Mutational analysis of a nanobody against a YbaB/EbfC family protein

The starting design was a 113-residue nanobody that sat against a patch of strands, a loop and a neighbouring helix on the YbaB/EbfC family DNA-binding protein of Nocardia camponoti. All structures and binding outcomes described here were computed, and none was measured.

Target sequence: MSAGEWRPDASEEARIEQVNAQMDAIRGSAFAADGSLSIETDLTGRITSLWIAEWAMDQHGPGALARLLRERHSAALRDARQTAENTFEGVRGV

Starting nanobody: QVQLQESGGGLVQPGGSLRLSCAASGTNSNIEAAGWYRQAPGKERELVASIFRGDKTYYAESVEGRFTISRDNVKNTLYLQMNSLKPEDTAMYYCRDYVRDSWGQGTQVTVSS

Structure prediction before any mutation:
């Protein structure tokens, strides 16, 4: 048995870095069904992309648009989490 | 001003494939954010697929894995590749340009044995 301290070897460090990169690259998306907005998040919920049509304010008004954006942000985050779950479950070979 | 014209619809057997095209014409006819909608008789128009800037795509759950939206901004054309068609896909299909809030006139897709 090796000495009292554990250290990852270079192969384990590369695997850890690859998993971290895979997690950092995961994105979730959602959009309004009427085409008025699109939103993308990472696994932490940080908005990584947002597009809002110029007509969206006229059609929804500020209150409804804000509520739609909040709801679609939550949907994008759920999509990101589902993608993470699918990505790592698929690695197990089933 | 942009004008949208759908084509490629028709009668197809279940399991078959069709490719819809939506040609955009007029001044500033680039397709940046757009989608396909469908309306079956007696039902409300529903979203089928969208494509946004950066080629980010979304699909209705009922068509995911079977349909693919794409665009060609050299030809100013939006596409919908429809595979493994089912009778419930029967509808009038419309394209919509989200930037200009414009609709095409529609093309009929009928899936019947």
């Amino acid at each position: 048995m090796s000495a009292g301290e554990w250290r990852p070897d270079a192969s384990e460090e590369a695997r850890i870095e690859q998993v971290n990169a895979q997690m950092d690259a995961i994105r979730g998306s959602a959009f309004a069904a009427d085409g008025s907005l699109s939103i993308e998040t990472d696994l932490t919920g940080r908005i990584t992309s947002l597009w809002i049509a110029e007509w969206a304010m006229d059609q929804h008004g500020p209150g409804a648009l804000a509520r739609l954006l909040r709801e679609r942000h939550s949907a994008a985050l759920r999509d990101a989490r589902q993608t993470a779950e699918n990505t790592f479950e698929g690695v197990r070979g089933v | 001003q942009v004008q949208l014209q759908e084509s490629g619809g028709g009668l197809v057997q279940p399991g078959g494939s069709l490719r819809l095209s939506c040609a955009a014409s007029g001044t500033n006819s680039n397709i940046e954010a757009a989608g396909w909608y469908r309306q079956a008789p007696g039902k409300e128009r529903e979203l089928v697929a969208s494509i946004f800037r950066g080629d980010k795509t979304y699909y209705a759950e009922s068509v995911e894995g079977r349909f693919t939206i794409s665009r060609d901004n050299v030809k100013n054309t939006l596409y919908l590749q429809m595979n493994s068609l089912k009778p419930e896909d029967t509808a009038m299909y419309y394209c919509r340009d989200y930037v200009r809030d414009s609709w095409g006139q529609g093309t009929q897709v009928t899936v019947s044995s």

Residues are numbered sequentially along each chain, without an antibody numbering scheme. The nanobody's L47, F52 and Y58 gathered around target F31, while its A33, F52 and Y98 lay against target W51. Framework Y37 and CDR3 R96 hydrogen-bonded to the backbone of target A33 and D34, respectively, and CDR3 met the target's helix at W55. Mutations always refer to the nanobody.

1. The R53S, Y98F variant was predicted to bind less tightly than the starting design. R53 had only grazed target W51, whereas Y98 had rested on target G35 and W51 and formed a backbone hydrogen bond to target W55. The variant could not be placed reliably, and the lost charge and lost hydroxyl were not tested separately.

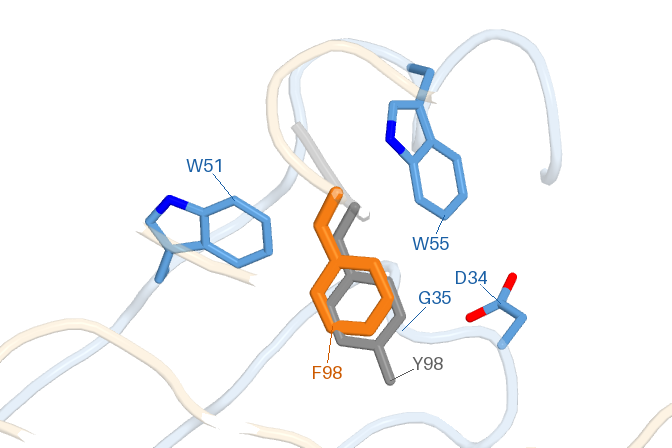
Y98F near target G35, W51 and W55, with the old side chain gray, the new one orange and target residues blue. Each close-up shows one of several predicted models, with close polar atoms joined by dashes; the description keeps to bonds found in a majority of the models.

2. Between the F52Y, R96Q, Y98F variant and the starting design, the predicted advantage lay heavily with the latter. No dependable pose emerged. The shorter, neutral glutamine may have failed to replace R96 at target D34 and W55, although any of the mutations could have contributed.

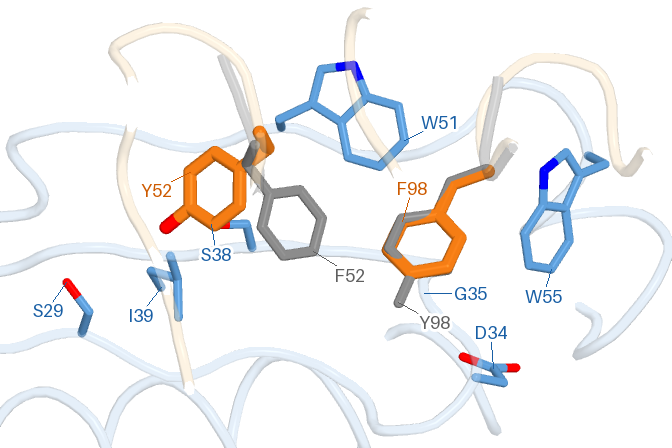
F52Y and Y98F, overlaid on the earlier pose, near target S38, W51 and W55.

3. Introducing Y58H and R96Y gave a large decline in predicted binding. These mutations shrank a ring that had lain on target F31 and removed the positive side chain at target D34, but the resulting contacts were uncertain.

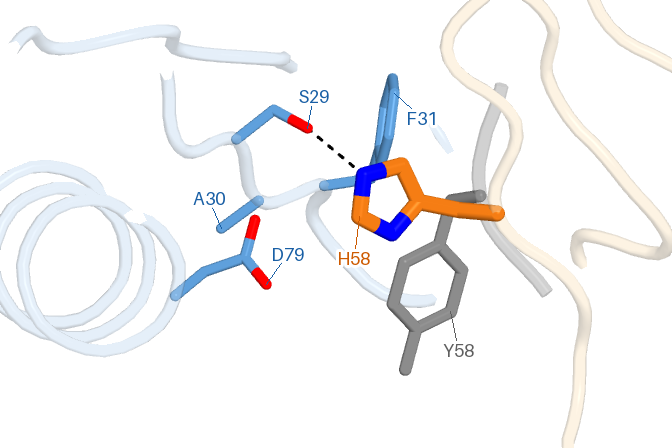
Y58H near target S29, A30 and F31.

4. The F52V variant was expected to bind less tightly than the starting design. F52, in CDR2, had spanned target F31, S38 and W51. Valine was probably too short to do the same, though no trustworthy pose confirmed this.

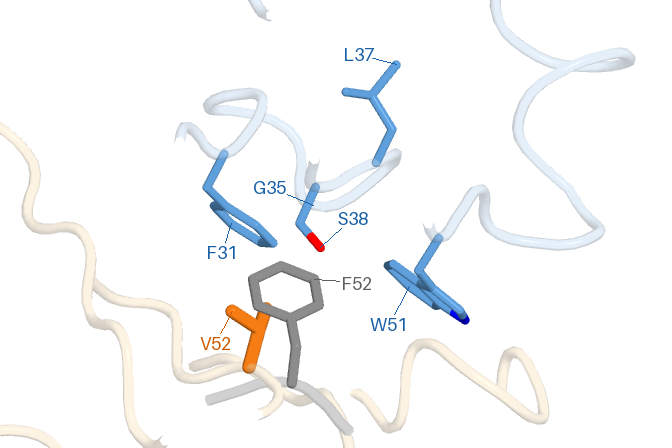
F52V near target F31, S38 and W51.

5. When S50A, K56L and Y98M were set against the starting design, the prediction strongly favoured the original. S50 had only brushed target F31, and K56 target E40 and S49. Losing the Y98 ring from target W51 was a plausible cause, but the variant's placement was unresolved.

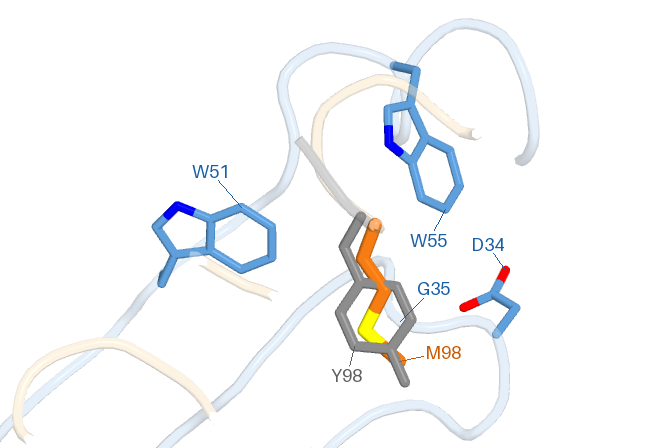
Y98M, overlaid on the earlier pose, near target G35, W51 and W55.

6. Introducing F52T brought a steep fall in predicted binding and left no reliable pose. Like valine, threonine offers no broad ring to target F31 and W51. The contacts did not explain why it fared worse.

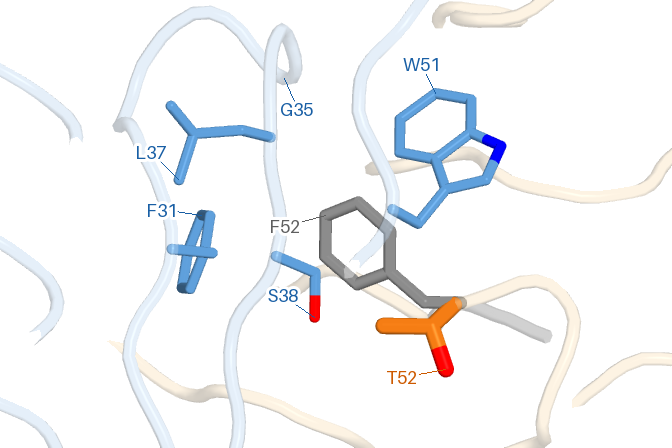
F52T, overlaid on the earlier pose, near target F31, S38 and W51.

7. The F52G, Y98D variant was predicted to bind more weakly than the starting design. Both rings that had lain against target W51 were gone, which plausibly cost nonpolar contact, although the new arrangement was uncertain.

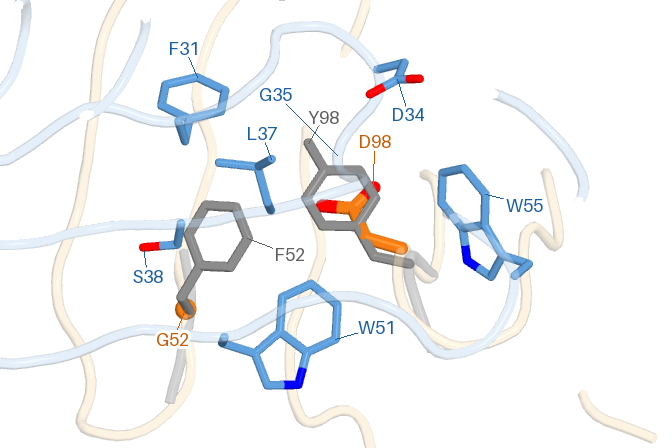
F52G and Y98D, overlaid on the earlier pose, near target F31, G35 and W51.

8. Comparison of F52L, Y58K and Y98V with the starting design gave the original a wide computed advantage. Three aromatic side chains serving target F31 and W51 were removed together, and without a credible pose their shares could not be judged.

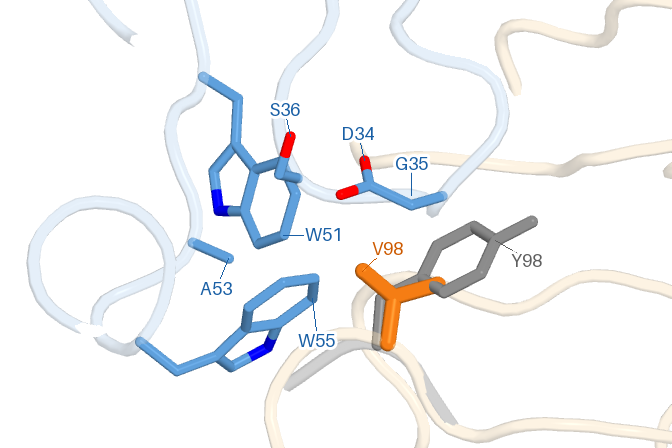
Y98V, overlaid on the earlier pose, near target G35, W51 and W55.

9. Introducing F52D and Y98L lowered predicted binding, so the starting design remained the best so far. A carboxylate seemed ill suited to the space between target F31 and W51, but this variant also lacked a dependable pose.

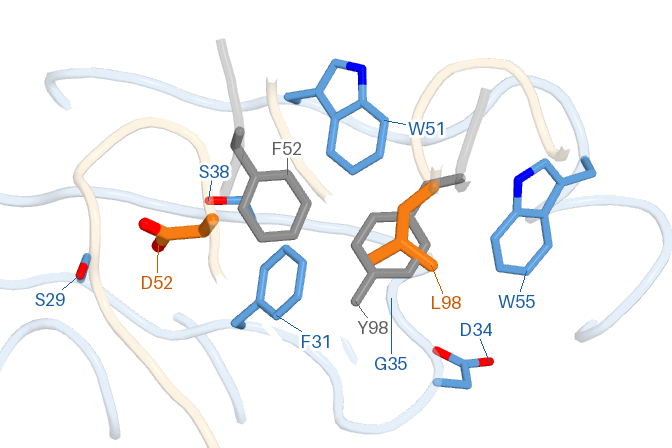
F52D and Y98L near target F31, S38 and W51.

10. The F52Y, D101N variant was predicted to bind more tightly than the starting design, and both mutations were carried forward. Y52 kept the contacts with target F31, S38 and W51 and also reached L37, while N101 lay on target W55 as aspartate had. Either the extended aromatic side chain or the removal of a charge beside tryptophan could have helped.

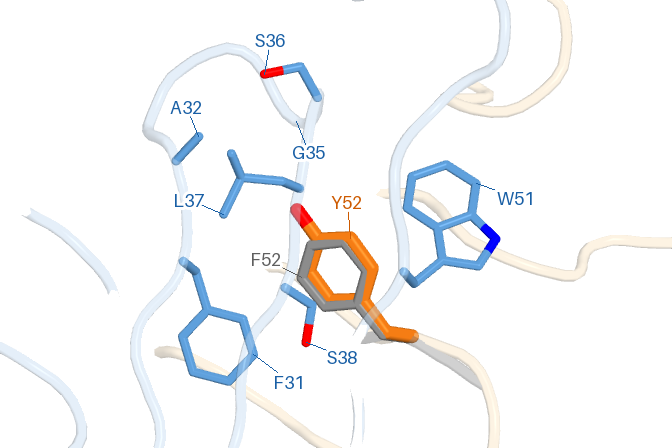
F52Y near target F31, L37, S38 and W51.

11. Between V99L and the best design so far, the predicted advantage went to the existing design. Valine and leucine both merely skimmed target W51 and W55, so the contacts offered no explanation.

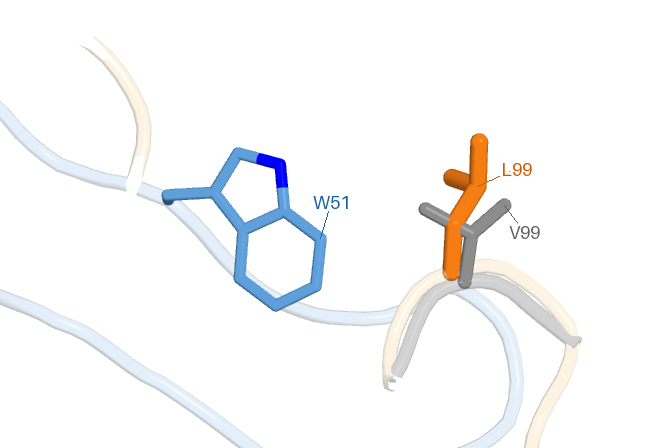
V99L near target W51.

12. Introducing A33N improved predicted binding, and the mutation was retained. This CDR1 position lay against target W51 before and after. Elsewhere, nanobody K56 gained contact with target F31 and a hydrogen bond to target S49, while nanobody Y52 lost target L37. The benefit may therefore have come from a small resettling of the interface.

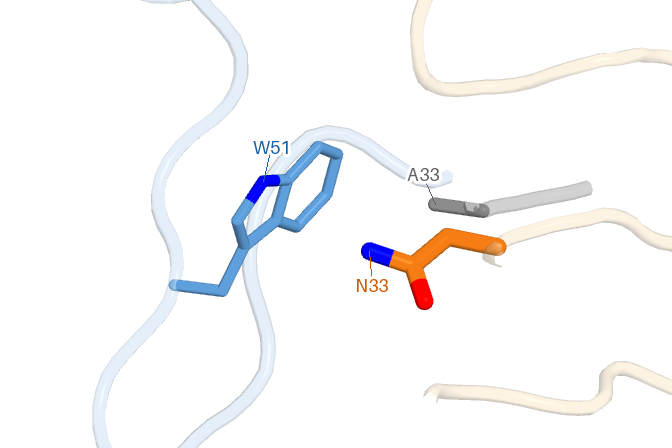
A33N near target W51.

13. The K56L, Y98E variant was expected to bind far less tightly than the best design so far. Leucine touched target S29 and F31 but forfeited lysine's salt bridge to target E40 and hydrogen bond to S49. E98 kept tyrosine's contacts, though it brought a negative charge near target D34, and nanobody Y37 shifted its hydrogen bond from the backbone of target A33 to that of D34. Either mutation could have worsened the match to this acidic patch.

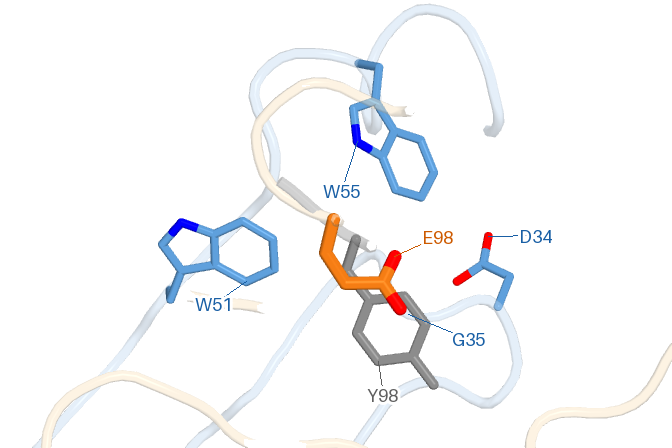
Y98E near target D34, G35, W51 and W55.

14. N101S against the best design so far was a predicted tie, and N101 was kept. Both small, neutral side chains rested on target W55, suggesting that the amide was dispensable.

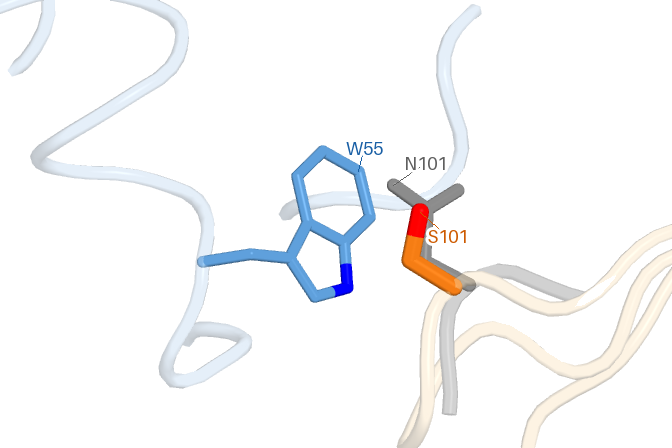
N101S near target W55.

15. Introducing N28D, E32K and R96K raised predicted binding, and all three were carried forward. Neither CDR1 position made steady contact with the target before or after, and K96 kept arginine's hydrogen bond to the backbone of target D34. The contacts thus left the gain unexplained, although a more positive net charge may have suited the acidic target.

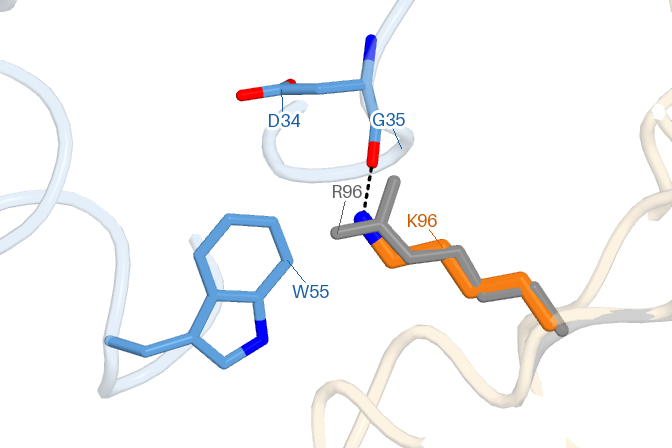
R96K near target D34, G35 and W55.

16. The R53K, K56Q, N101L variant was predicted to bind much more weakly than the best design so far. Position 53 lost a marginal contact with target S49, L101 stayed on target W55, and nanobody Y52 gained contact with target L37 and a hydrogen bond to the backbone of G35. Q56 remained on target F31 but exchanged the bonds to target E40 and S49 for a hydrogen bond to S29. As in round 13, the lost salt bridge was a plausible cause that was not isolated.

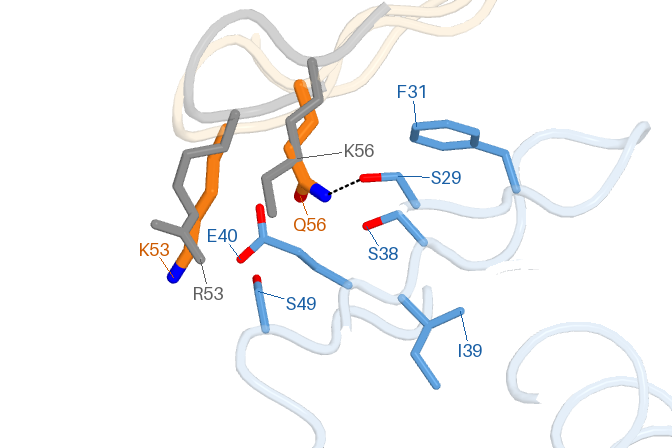
K56Q and R53K near target S29, F31, E40 and S49.

17. When N30S and D55G were compared with the best design so far, predicted binding was about level, and neither was adopted. Consistent with this, neither position engaged the target steadily in either design.

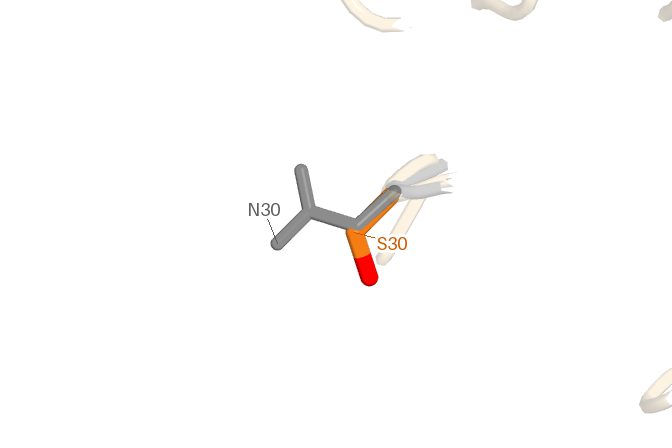
N30S, with no target residue close enough to be drawn.

18. Introducing T57R produced no appreciable shift in predicted binding, and threonine was kept. Despite its length and charge, arginine made only the same glancing contact with target F31.

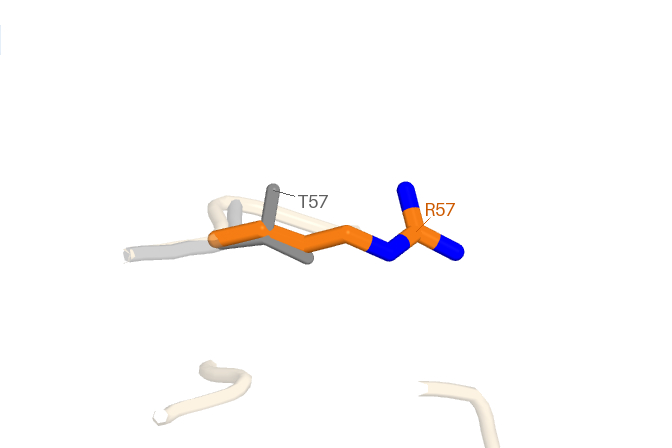
T57R, with no target residue close enough to be drawn.

19. The Y98K variant was predicted to bind far less tightly than the best design so far and was discarded. It could not be placed reliably, but as a single mutation it tied the loss to position 98. A flexible, charged chain was probably a poor substitute for a flat ring against target G35 and W51.

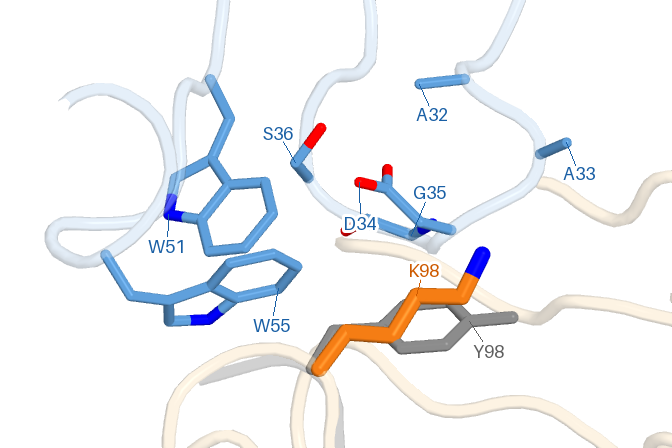
Y98K, overlaid on the earlier pose, near target G35, W51 and W55.

The best design overall came from round 15 and carried N28D, E32K, A33N, F52Y, R96K and D101N. It had a confidently modelled interface and was predicted to bind far better than the starting design.

Final nanobody: QVQLQESGGGLVQPGGSLRLSCAASGTDSNIKNAGWYRQAPGKERELVASIYRGDKTYYAESVEGRFTISRDNVKNTLYLQMNSLKPEDTAMYYCKDYVRNSWGQGTQVTVSS

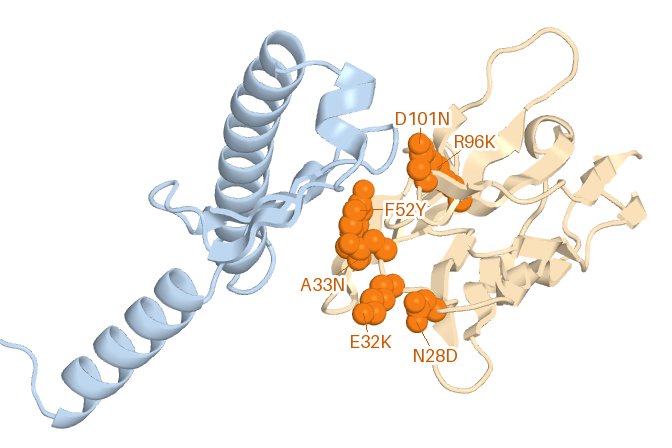
The final complex, with the target pale blue, the nanobody pale orange and side chains that differ from the start as orange spheres.

The predictions favoured a binder that covered target F31 and W51 with aromatic side chains, supplied here by Y52, Y58 and Y98. Single mutations supported this at binder positions 52 and 98, whereas 58 was changed only in combination. Asparagine was preferred to alanine at binder position 33, and a small neutral residue at 101 sat acceptably on target W55. Around this core, the favoured design used K56 to engage target E40 and S49, Y37 and K96 to hydrogen-bond to the target's loop backbone, and L47 to cover target A33. The predictions argued against non-aromatic residues at binder positions 52 and 98 and against leucine at 99. Less directly, since the evidence came from combined mutations, they also discouraged giving up the positive side chains at 56 and 96.